# Fitting a nanobody to a DUF2513 protein

The surface that this nanobody covers is a patch of helix and strand on a DUF2513 domain-containing protein from Bacillaceae, where a tryptophan and a histidine sit among acidic side chains. Every structure and binding outcome here is computed, and nothing has been measured.

Target sequence: MKLNHDCVRALLLVVEDDTSGGYLFLRHLKAAPSLSAYSDDEILYTASKLREAGFVHAKPVRGSNKIMDMVISEITWEGHEFLDNIRDHKVWKATKEATSKVASTSITIVADVAKSYISKKLGLS

Starting nanobody: EVQLVESGGGLVQTGDSLRLSCAASGSIAGASMMAWFRQAPGKQRELVARVRSNGITYYADFAKVRFTISRDTAKQTVYLQMSSLRPEDTAVYYCAVLIAGRSYWGQGTQVTVSS

Co-folded model of the target and the binder:
């Protein structure tokens, strides 16, 4: 399955916006309007890639050699760094445009591109 | 440019309390998050506690009962109140702030807890 970067951004925003203080399961993620267009498999895949990148703390729930759920507890420091950069729609659009020029783009590369764009716009280097 | 300076570390006994302070020399008004991390010899740096700009806090499991993060926005200072200290709390403690996706780190302050 190919990583959908818009699903990545939407998922992080949903997790950030949750004020319940509890764990987020697939059923909670699916209920968010911004995630309603994505399939269960795409949401679970996206959550697993965010976990692998170290951007969320989450535990997979497995059954029949398949991830059946992803229990998300919070966004990590690195996840918040990434989210801070991509929250702005102009930065996000520019990041997607820059990363669309490569064959396959991991979350880590997307994060690096967003950070570079922000640095240039702020004159930081 | 933001510079962070930690203070309040030192040598204490098991069971003691200690308050760490982190003073910023630049504006942190736009910080989305502030945190304390620690690094013991030979271990990876780990989160102790963080506070978001809206006041929501998060604590590592070892810190939930014994440590409290707080901030004084008027003084541009972040605090870590540590109680019931144990030898395993011995580490260099680092302050961090997050501004527009950039992390700023202090130099660290040593905390040593003897038995």
């Amino acid at each position: 399955m190919k990583l959908n970067h818009d699903c990545v951004r939407a998922l992080l925003l949903v997790v950030e916006d949750d004020t319940s203080g509890g764990y987020l399961f697939l059923r909670h993620l699916k209920a968010a309007p911004s995630l309603s267009a994505y399939s269960d498999d795409e949401i679970l895949y996206t959550a697993s890639k965010l976990r692998e990148a170290g951007f969320v703390h989450a535990k997979p729930v497995r059954g029949s050699n398949k991830i059946m759920d992803m229990v998300i507890s919070e966004i990590t420091w690195e996840g918040h760094e990434f989210l801070d950069n991509i929250r702005d729609h102009k930065v996000w659009k520019a990041t997607k445009e820059a990363t669309s020029k490569v064959a396959s783009t991991s979350i880590t590369i997307v994060a690096d591109v967003a950070k570079s764009y922000i640095s240039k716009k702020l004159g930081l280097s | 440019e933001v510079q962070l300076v930690e203070s309040g570390g030192g040598l204490v006994q098991t069971g003691d309390s200690l308050r760490l302070s982190c003073a910023a020399s630049g504006s942190i008004a736009g910080a989305s998050m502030m945190a304390w991390f620690r690094q013991a010899p030979g271990k990876q740096r780990e989160l102790v506690a963080r506070v978001r700009s809206n006041g929501i806090t998060y604590y590592a499991d070892f810190a939930k009962v014994r440590f409290t993060i707080s901030r004084d926005t008027a003084k541009q200072t972040v605090y870590l109140q540590m109680s019931s200290l144990r030898p395993e709390d011995t580490a260099v403690y680092y302050c961090a702030v997050l501004i527009a996706g950039r992390s700023y780190w202090g130099q660290g302050t040593q905390v040593t807890v003897s038995s």

Numbering is sequential along each chain and follows no antibody scheme. At the start, binder residues M33, A35, F37, A96 and L98 gather around target W77, while polar groups reach target E74, E81 and D84. Each trial edits the baseline, meaning the best design so far, and is compared with it.

## Trial 1

Binder S103, in CDR3, hydrogen-bonds to target W77 and E81. Does S to R at position 103 tend to improve or spoil binding?

Result: It is predicted to spoil it badly, and the variant cannot be placed reliably on the target. Despite the acidic neighbor, arginine is probably too long to replace serine's close-range bonds.

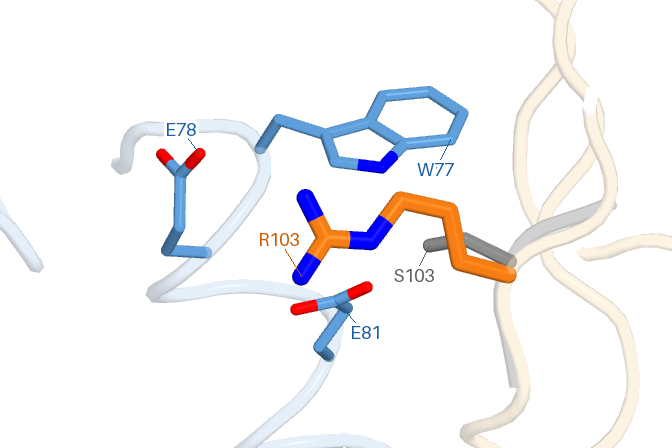
S to R at position 103 beside target W77, E78 and E81, with the old side chain gray, the new one orange and target residues blue. Each close-up shows one of several predicted models, with close polar atoms joined by dashes; the text goes by what most predictions agree on, which may be fewer bonds.

## Trial 2

Binder S32, in CDR1, hydrogen-bonds to target D84. Binder R50, in CDR2, forms a salt bridge with target E74 and a hydrogen bond to the backbone of target I75. Is binding lower or higher after S to G at position 32 and R to N at position 50?

Result: Higher, as predicted from the structure, and both edits enter the baseline. G32 has no steady contact and N50 only grazes target E74, while binder I56 now rests on target T19. The contacts do not readily explain the gain, and neither edit can take the credit alone.

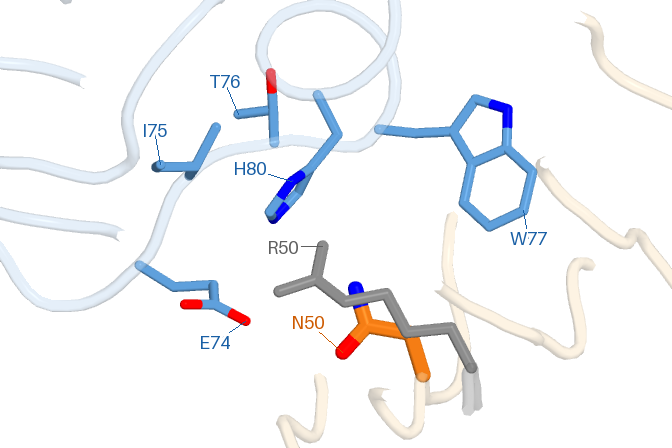
R to N at position 50, with target E74, I75, W77 and H80.

## Trial 3

In CDR3, binder L98 lies against target W77, H80 and E81, and binder S103 bonds to target W77 and E81. Is binding weaker or stronger with L to V at position 98 and S to G at position 103?

Result: Much weaker in the prediction, with no dependable binding arrangement. Shrinking both side chains probably strips packing and hydrogen bonds from around the tryptophan.

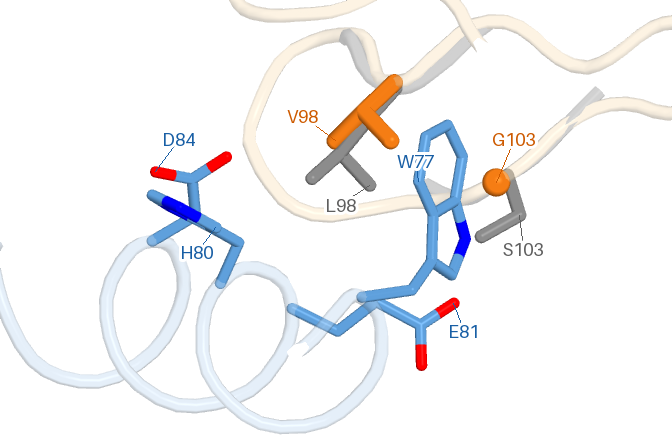
L to V at position 98 and S to G at position 103, with target W77, H80, E81 and D84.

## Trial 4

In CDR2, binder N50 brushes target E74, and binder I56 rests on target T19. Does the nanobody bind better with N to D at position 50 and I to L at position 56?

Result: No, it is expected to bind far worse, and its placement becomes uncertain. Aspartate may repel target E74, though the reshaped side chain at position 56 could also contribute.

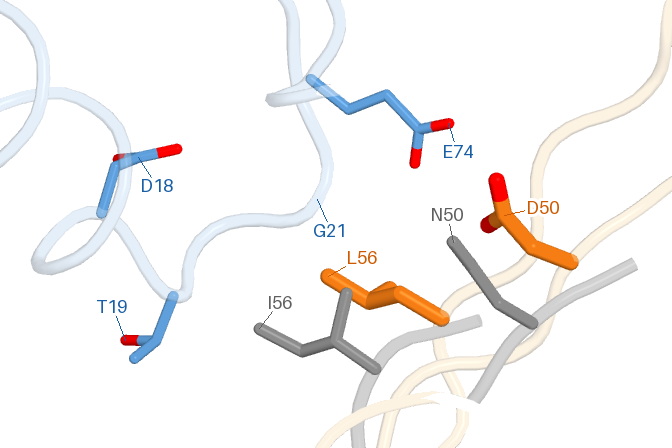
N to D at position 50 and I to L at position 56, with target D18, T19, G21 and E74.

## Trial 5

Binder Y58, in CDR2, leans against target H57 and E74. What is the call on Y to S at position 58: keep, cut or indifferent?

Result: Cut; predicted binding worsens. S58 hydrogen-bonds to target E74, but that apparently does not repay the loss of the ring's broad contact.

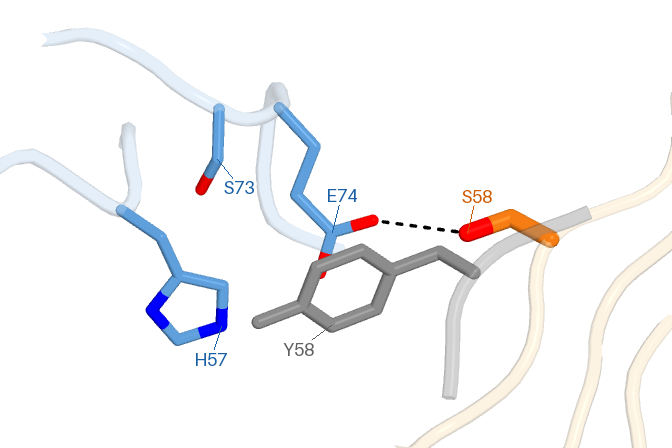
Y to S at position 58, with target H57, S73 and E74.

## Trial 6

Binder L98 sits against target W77, H80 and E81. How does L to I at position 98 change binding?

Result: It boosts predicted binding and joins the baseline. I98 touches the same residues, while CDR2 gains contacts: binder N50 hydrogen-bonds to target E74, binder Y58 to target H57, and binder I56 meets target G21. Branching nearer the backbone, with no loss of hydrophobic bulk, may seat the whole nanobody better.

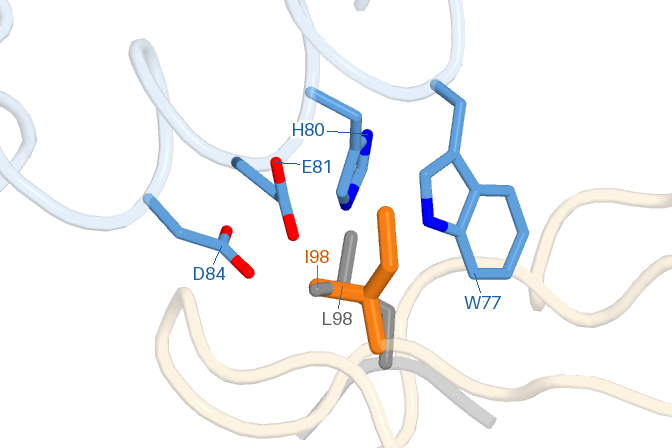
L to I at position 98, with target W77, H80, E81 and D84.

## Trial 7

Binder M33, in CDR1, nestles against target W77 and H80. Does M to H at position 33 tend to improve or spoil binding?

Result: It is predicted to spoil it severely, leaving no trustworthy model of the complex. A rigid, polar ring probably cannot follow the two target rings as flexible methionine does.

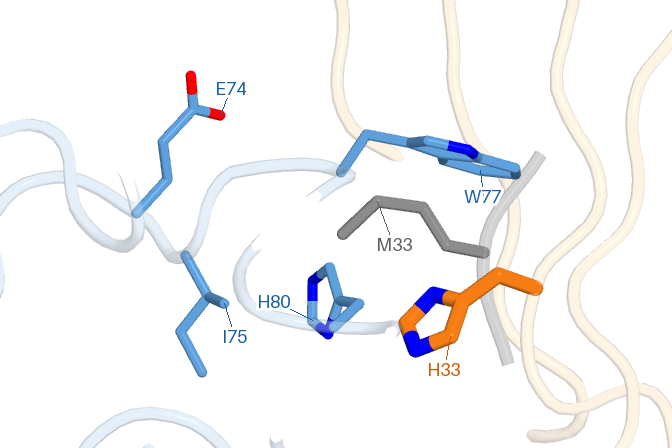
M to H at position 33, with target E74, I75, W77 and H80.

## Trial 8

Binder G101, in CDR3, hydrogen-bonds through its backbone to target D84. Is binding lower or higher after G to N at position 101?

Result: Computed binding is far lower, and the nanobody's position is unresolved. The loop may need a backbone shape that glycine adopts easily, or may lack room for a side chain.

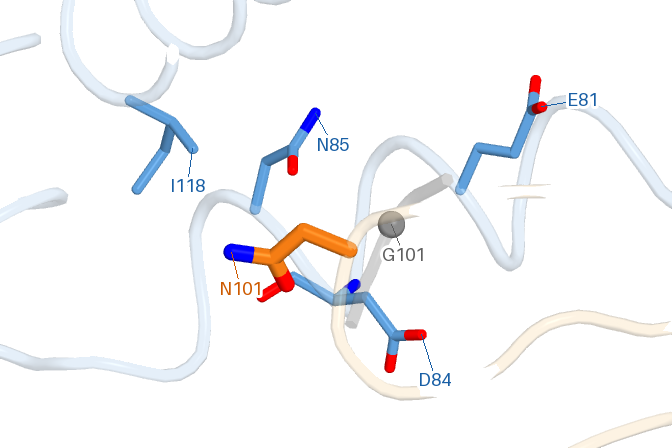
G to N at position 101, with target E81, D84, N85 and I118.

## Trial 9

Binder M33 touches target W77 and H80, and binder N50 hydrogen-bonds to target E74. Is binding weaker or stronger with M to Q at position 33 and N to R at position 50?

Result: Much weaker, by prediction. Q33 keeps methionine's partners and adds a hydrogen bond to target H80. R50 regains its links to target E74 and I75 and also bonds to H80. However, binder R52 shifts its salt bridge from target E74 to E16, binder I56 leaves target G21, and binder Y58 loses its bond to target H57. Attractive new bonds may thus come at the expense of neighboring ones, though the edits' separate effects are unknown.

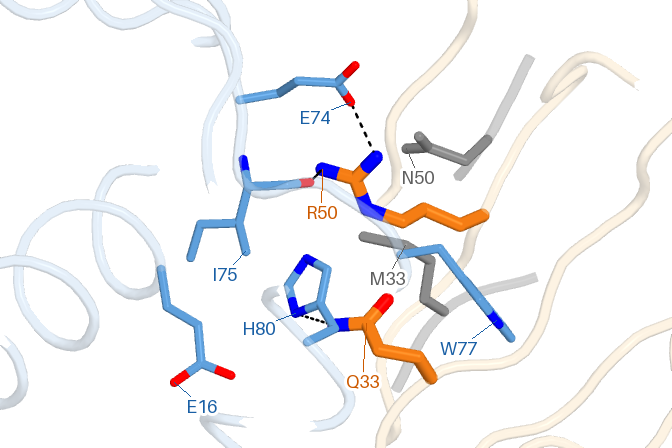
M to Q at position 33 and N to R at position 50, with target E16, E74, I75, W77 and H80.

## Trial 10

Binder M33 lies against target W77 and H80, while binder A100, in CDR3, skims target D84 and N85. Does the nanobody bind better with M to I at position 33 and A to F at position 100?

Result: No, modelled binding is far worse, with no convincing fit. Isoleucine may lack methionine's reach, or phenylalanine may crowd the target helix.

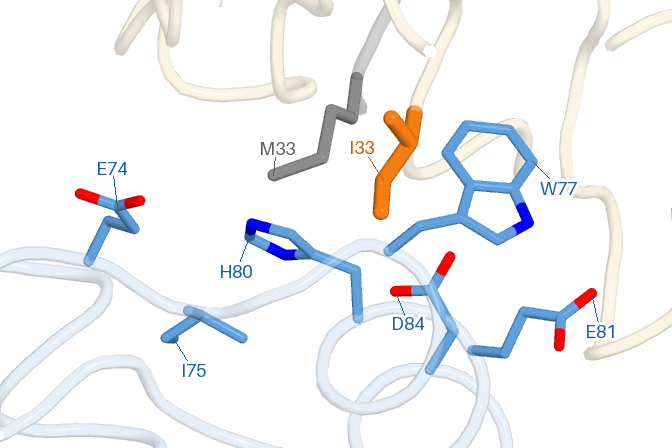
M to I at position 33, with target W77, H80 and their neighbors.

## Trial 11

Binder M33 and I98 both contact target W77 and H80, and I98 also meets target E81. Keep, cut or indifferent: M to D at position 33 with I to P at position 98?

Result: Cut; predicted binding worsens sharply, and no reliable complex emerges. Aspartate brings negative charge to an acidic surface and proline may distort CDR3, so either could be responsible.

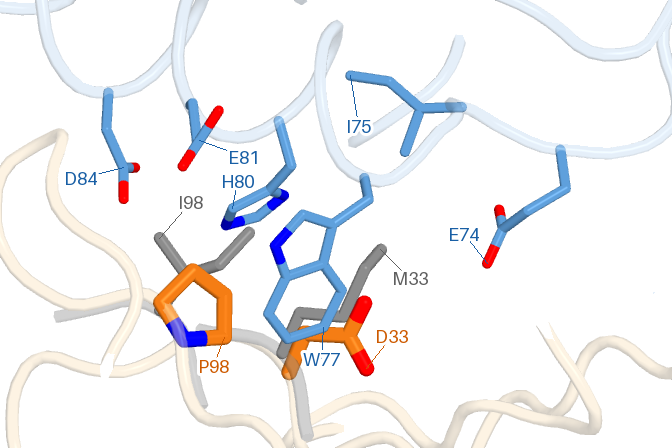
M to D at position 33 and I to P at position 98, with target W77, H80, E81 and their neighbors.

## Trial 12

The backbone of binder G101 bonds to target D84. How does G to T at position 101 change binding?

Result: It erodes predicted binding heavily, leaving the docking in doubt. Threonine's branched side chain restricts the backbone, plausibly where the loop needs freedom.

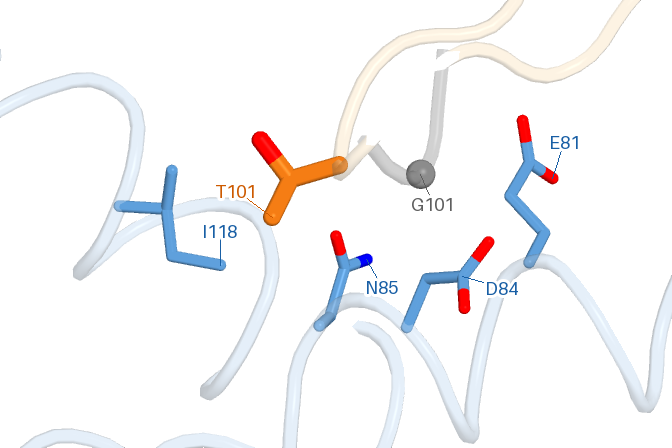
G to T at position 101, with target E81, D84, N85 and I118.

## Trial 13

Binder A35, in CDR1, abuts target W77, and binder N50 bonds to target E74. Do A to T at position 35 and N to H at position 50 tend to improve or spoil binding?

Result: They are predicted to spoil it badly, and the nanobody finds no clear seat. Both side chains grow, so crowding at either position is a plausible cause.

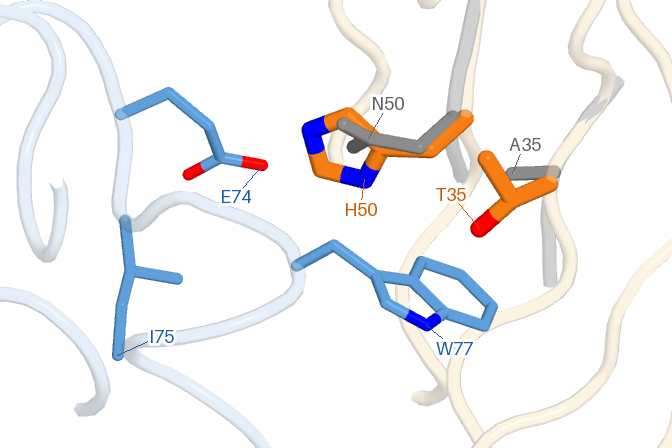
A to T at position 35 and N to H at position 50, with target E74, I75 and W77.

## Trial 14

The methyl group of binder A35 meets target W77. Is binding lower or higher after A to G at position 35?

Result: Neither; predicted binding is essentially the same, and the baseline keeps alanine. G35 scarcely reaches target W77, but binder N50 now lies against that ring, giving up its bond to target E74. Binder R52 also settles against target E16. These shifts may offset the missing methyl.

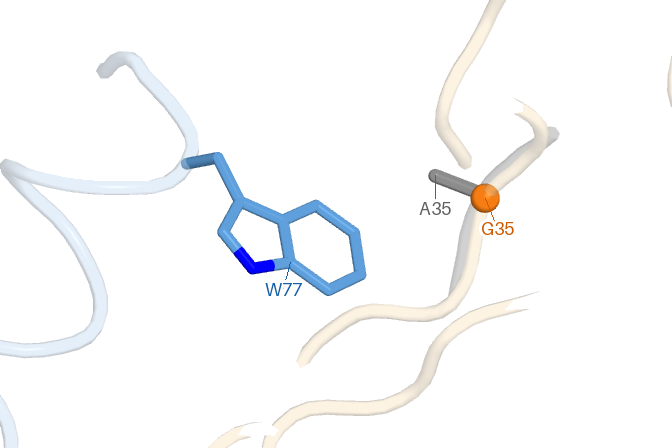
A to G at position 35, with target W77.

## Trial 15

Binder G101 makes its backbone bond to target D84 on an acidic stretch of helix. Is binding weaker or stronger with G to K at position 101?

Result: Far weaker in the prediction, with no credible placement. Lysine fares like asparagine and threonine despite its complementary charge, suggesting that glycine's size or flexibility is what matters.

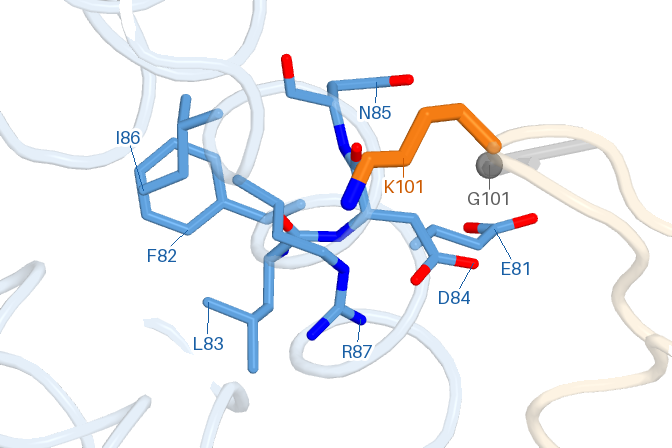
G to K at position 101, with target residues E81 through R87.

## Trial 16

The amide of binder N50 hydrogen-bonds to target E74. Does the nanobody bind better with N to V at position 50?

Result: No, it is expected to bind far worse, and its orientation is uncertain. Valine cannot make that bond, but trial 14 loses it without net cost. More likely, a branched, nonpolar side chain fits poorly beside the glutamate.

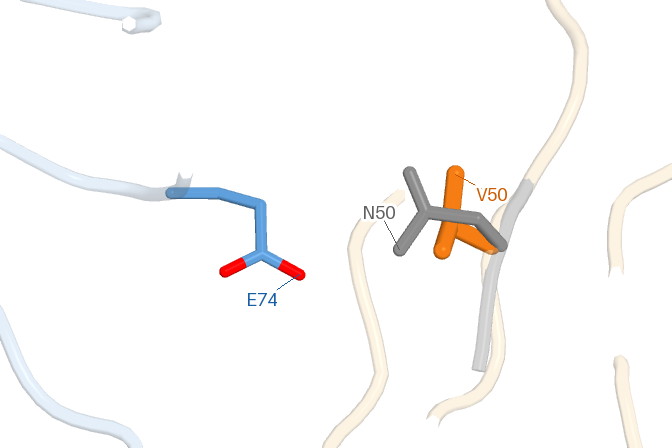
N to V at position 50, with target E74.

## Trial 17

Binder V97, in CDR3, makes only glancing contact with target W77. Keep, cut or indifferent: V to F at position 97?

Result: Cut; predicted binding falls steeply, and the complex is poorly defined. So faint a contact does not explain the loss, though the bulky ring might disturb the base of CDR3.

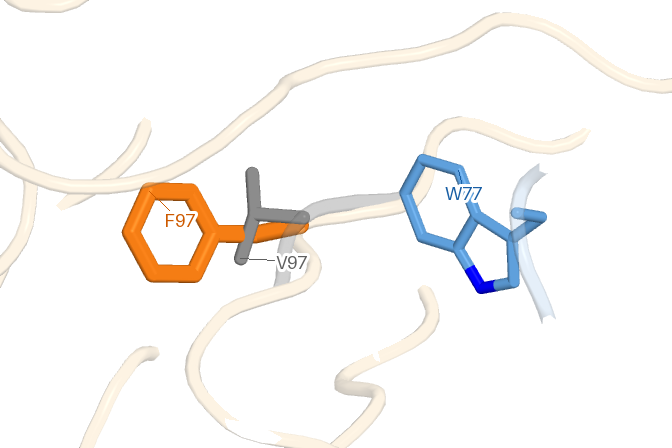
V to F at position 97, with target W77.

## What this target wants

The best design comes from trial 6 and carries S to G at position 32, R to N at position 50 and L to I at position 98. It is predicted to bind far better than the starting design, with moderate confidence in the modelled interface.

Final nanobody: EVQLVESGGGLVQTGDSLRLSCAASGSIAGAGMMAWFRQAPGKQRELVANVRSNGITYYADFAKVRFTISRDTAKQTVYLQMSSLRPEDTAVYYCAVIIAGRSYWGQGTQVTVSS

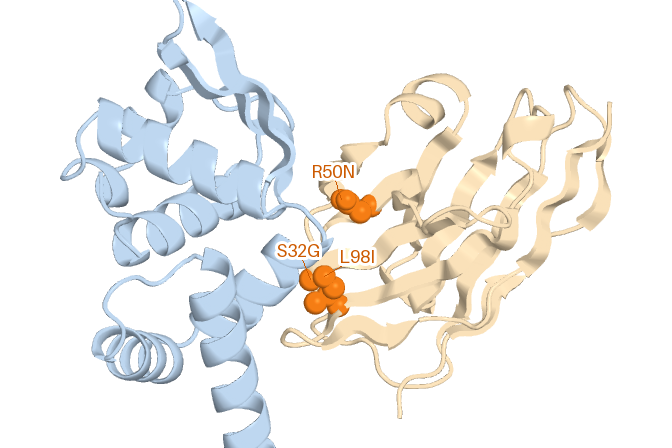
The whole final complex, with the target pale blue, the binder pale orange and side chains that differ from the start as orange spheres.

The predictions favor a snug hydrophobic cradle for target W77, built from binder M33, A35, F37, A96 and I98, with M33 and I98 also covering target H80. They prefer flexible methionine at position 33, a tiny residue at 35 and isoleucine at 98.

Around that core, they favor binder S103 for short hydrogen bonds to target W77 and E81, and binder G101 for its backbone bond to target D84. In CDR2, compact, polar N50, positive R52 and aromatic Y58 surround target E74, while hydrophobic I56 covers target T19 and G21. The roles of binder F37, R52, I56 and A96 rest on modelled contacts, since none is edited alone.

The predictions disfavor adding a side chain at binder position 101, adding bulk at 97 or 103, placing histidine at 33 or valine at 50, and removing the ring at 58. Acidic as this surface is, they reward close fit over added positive charge.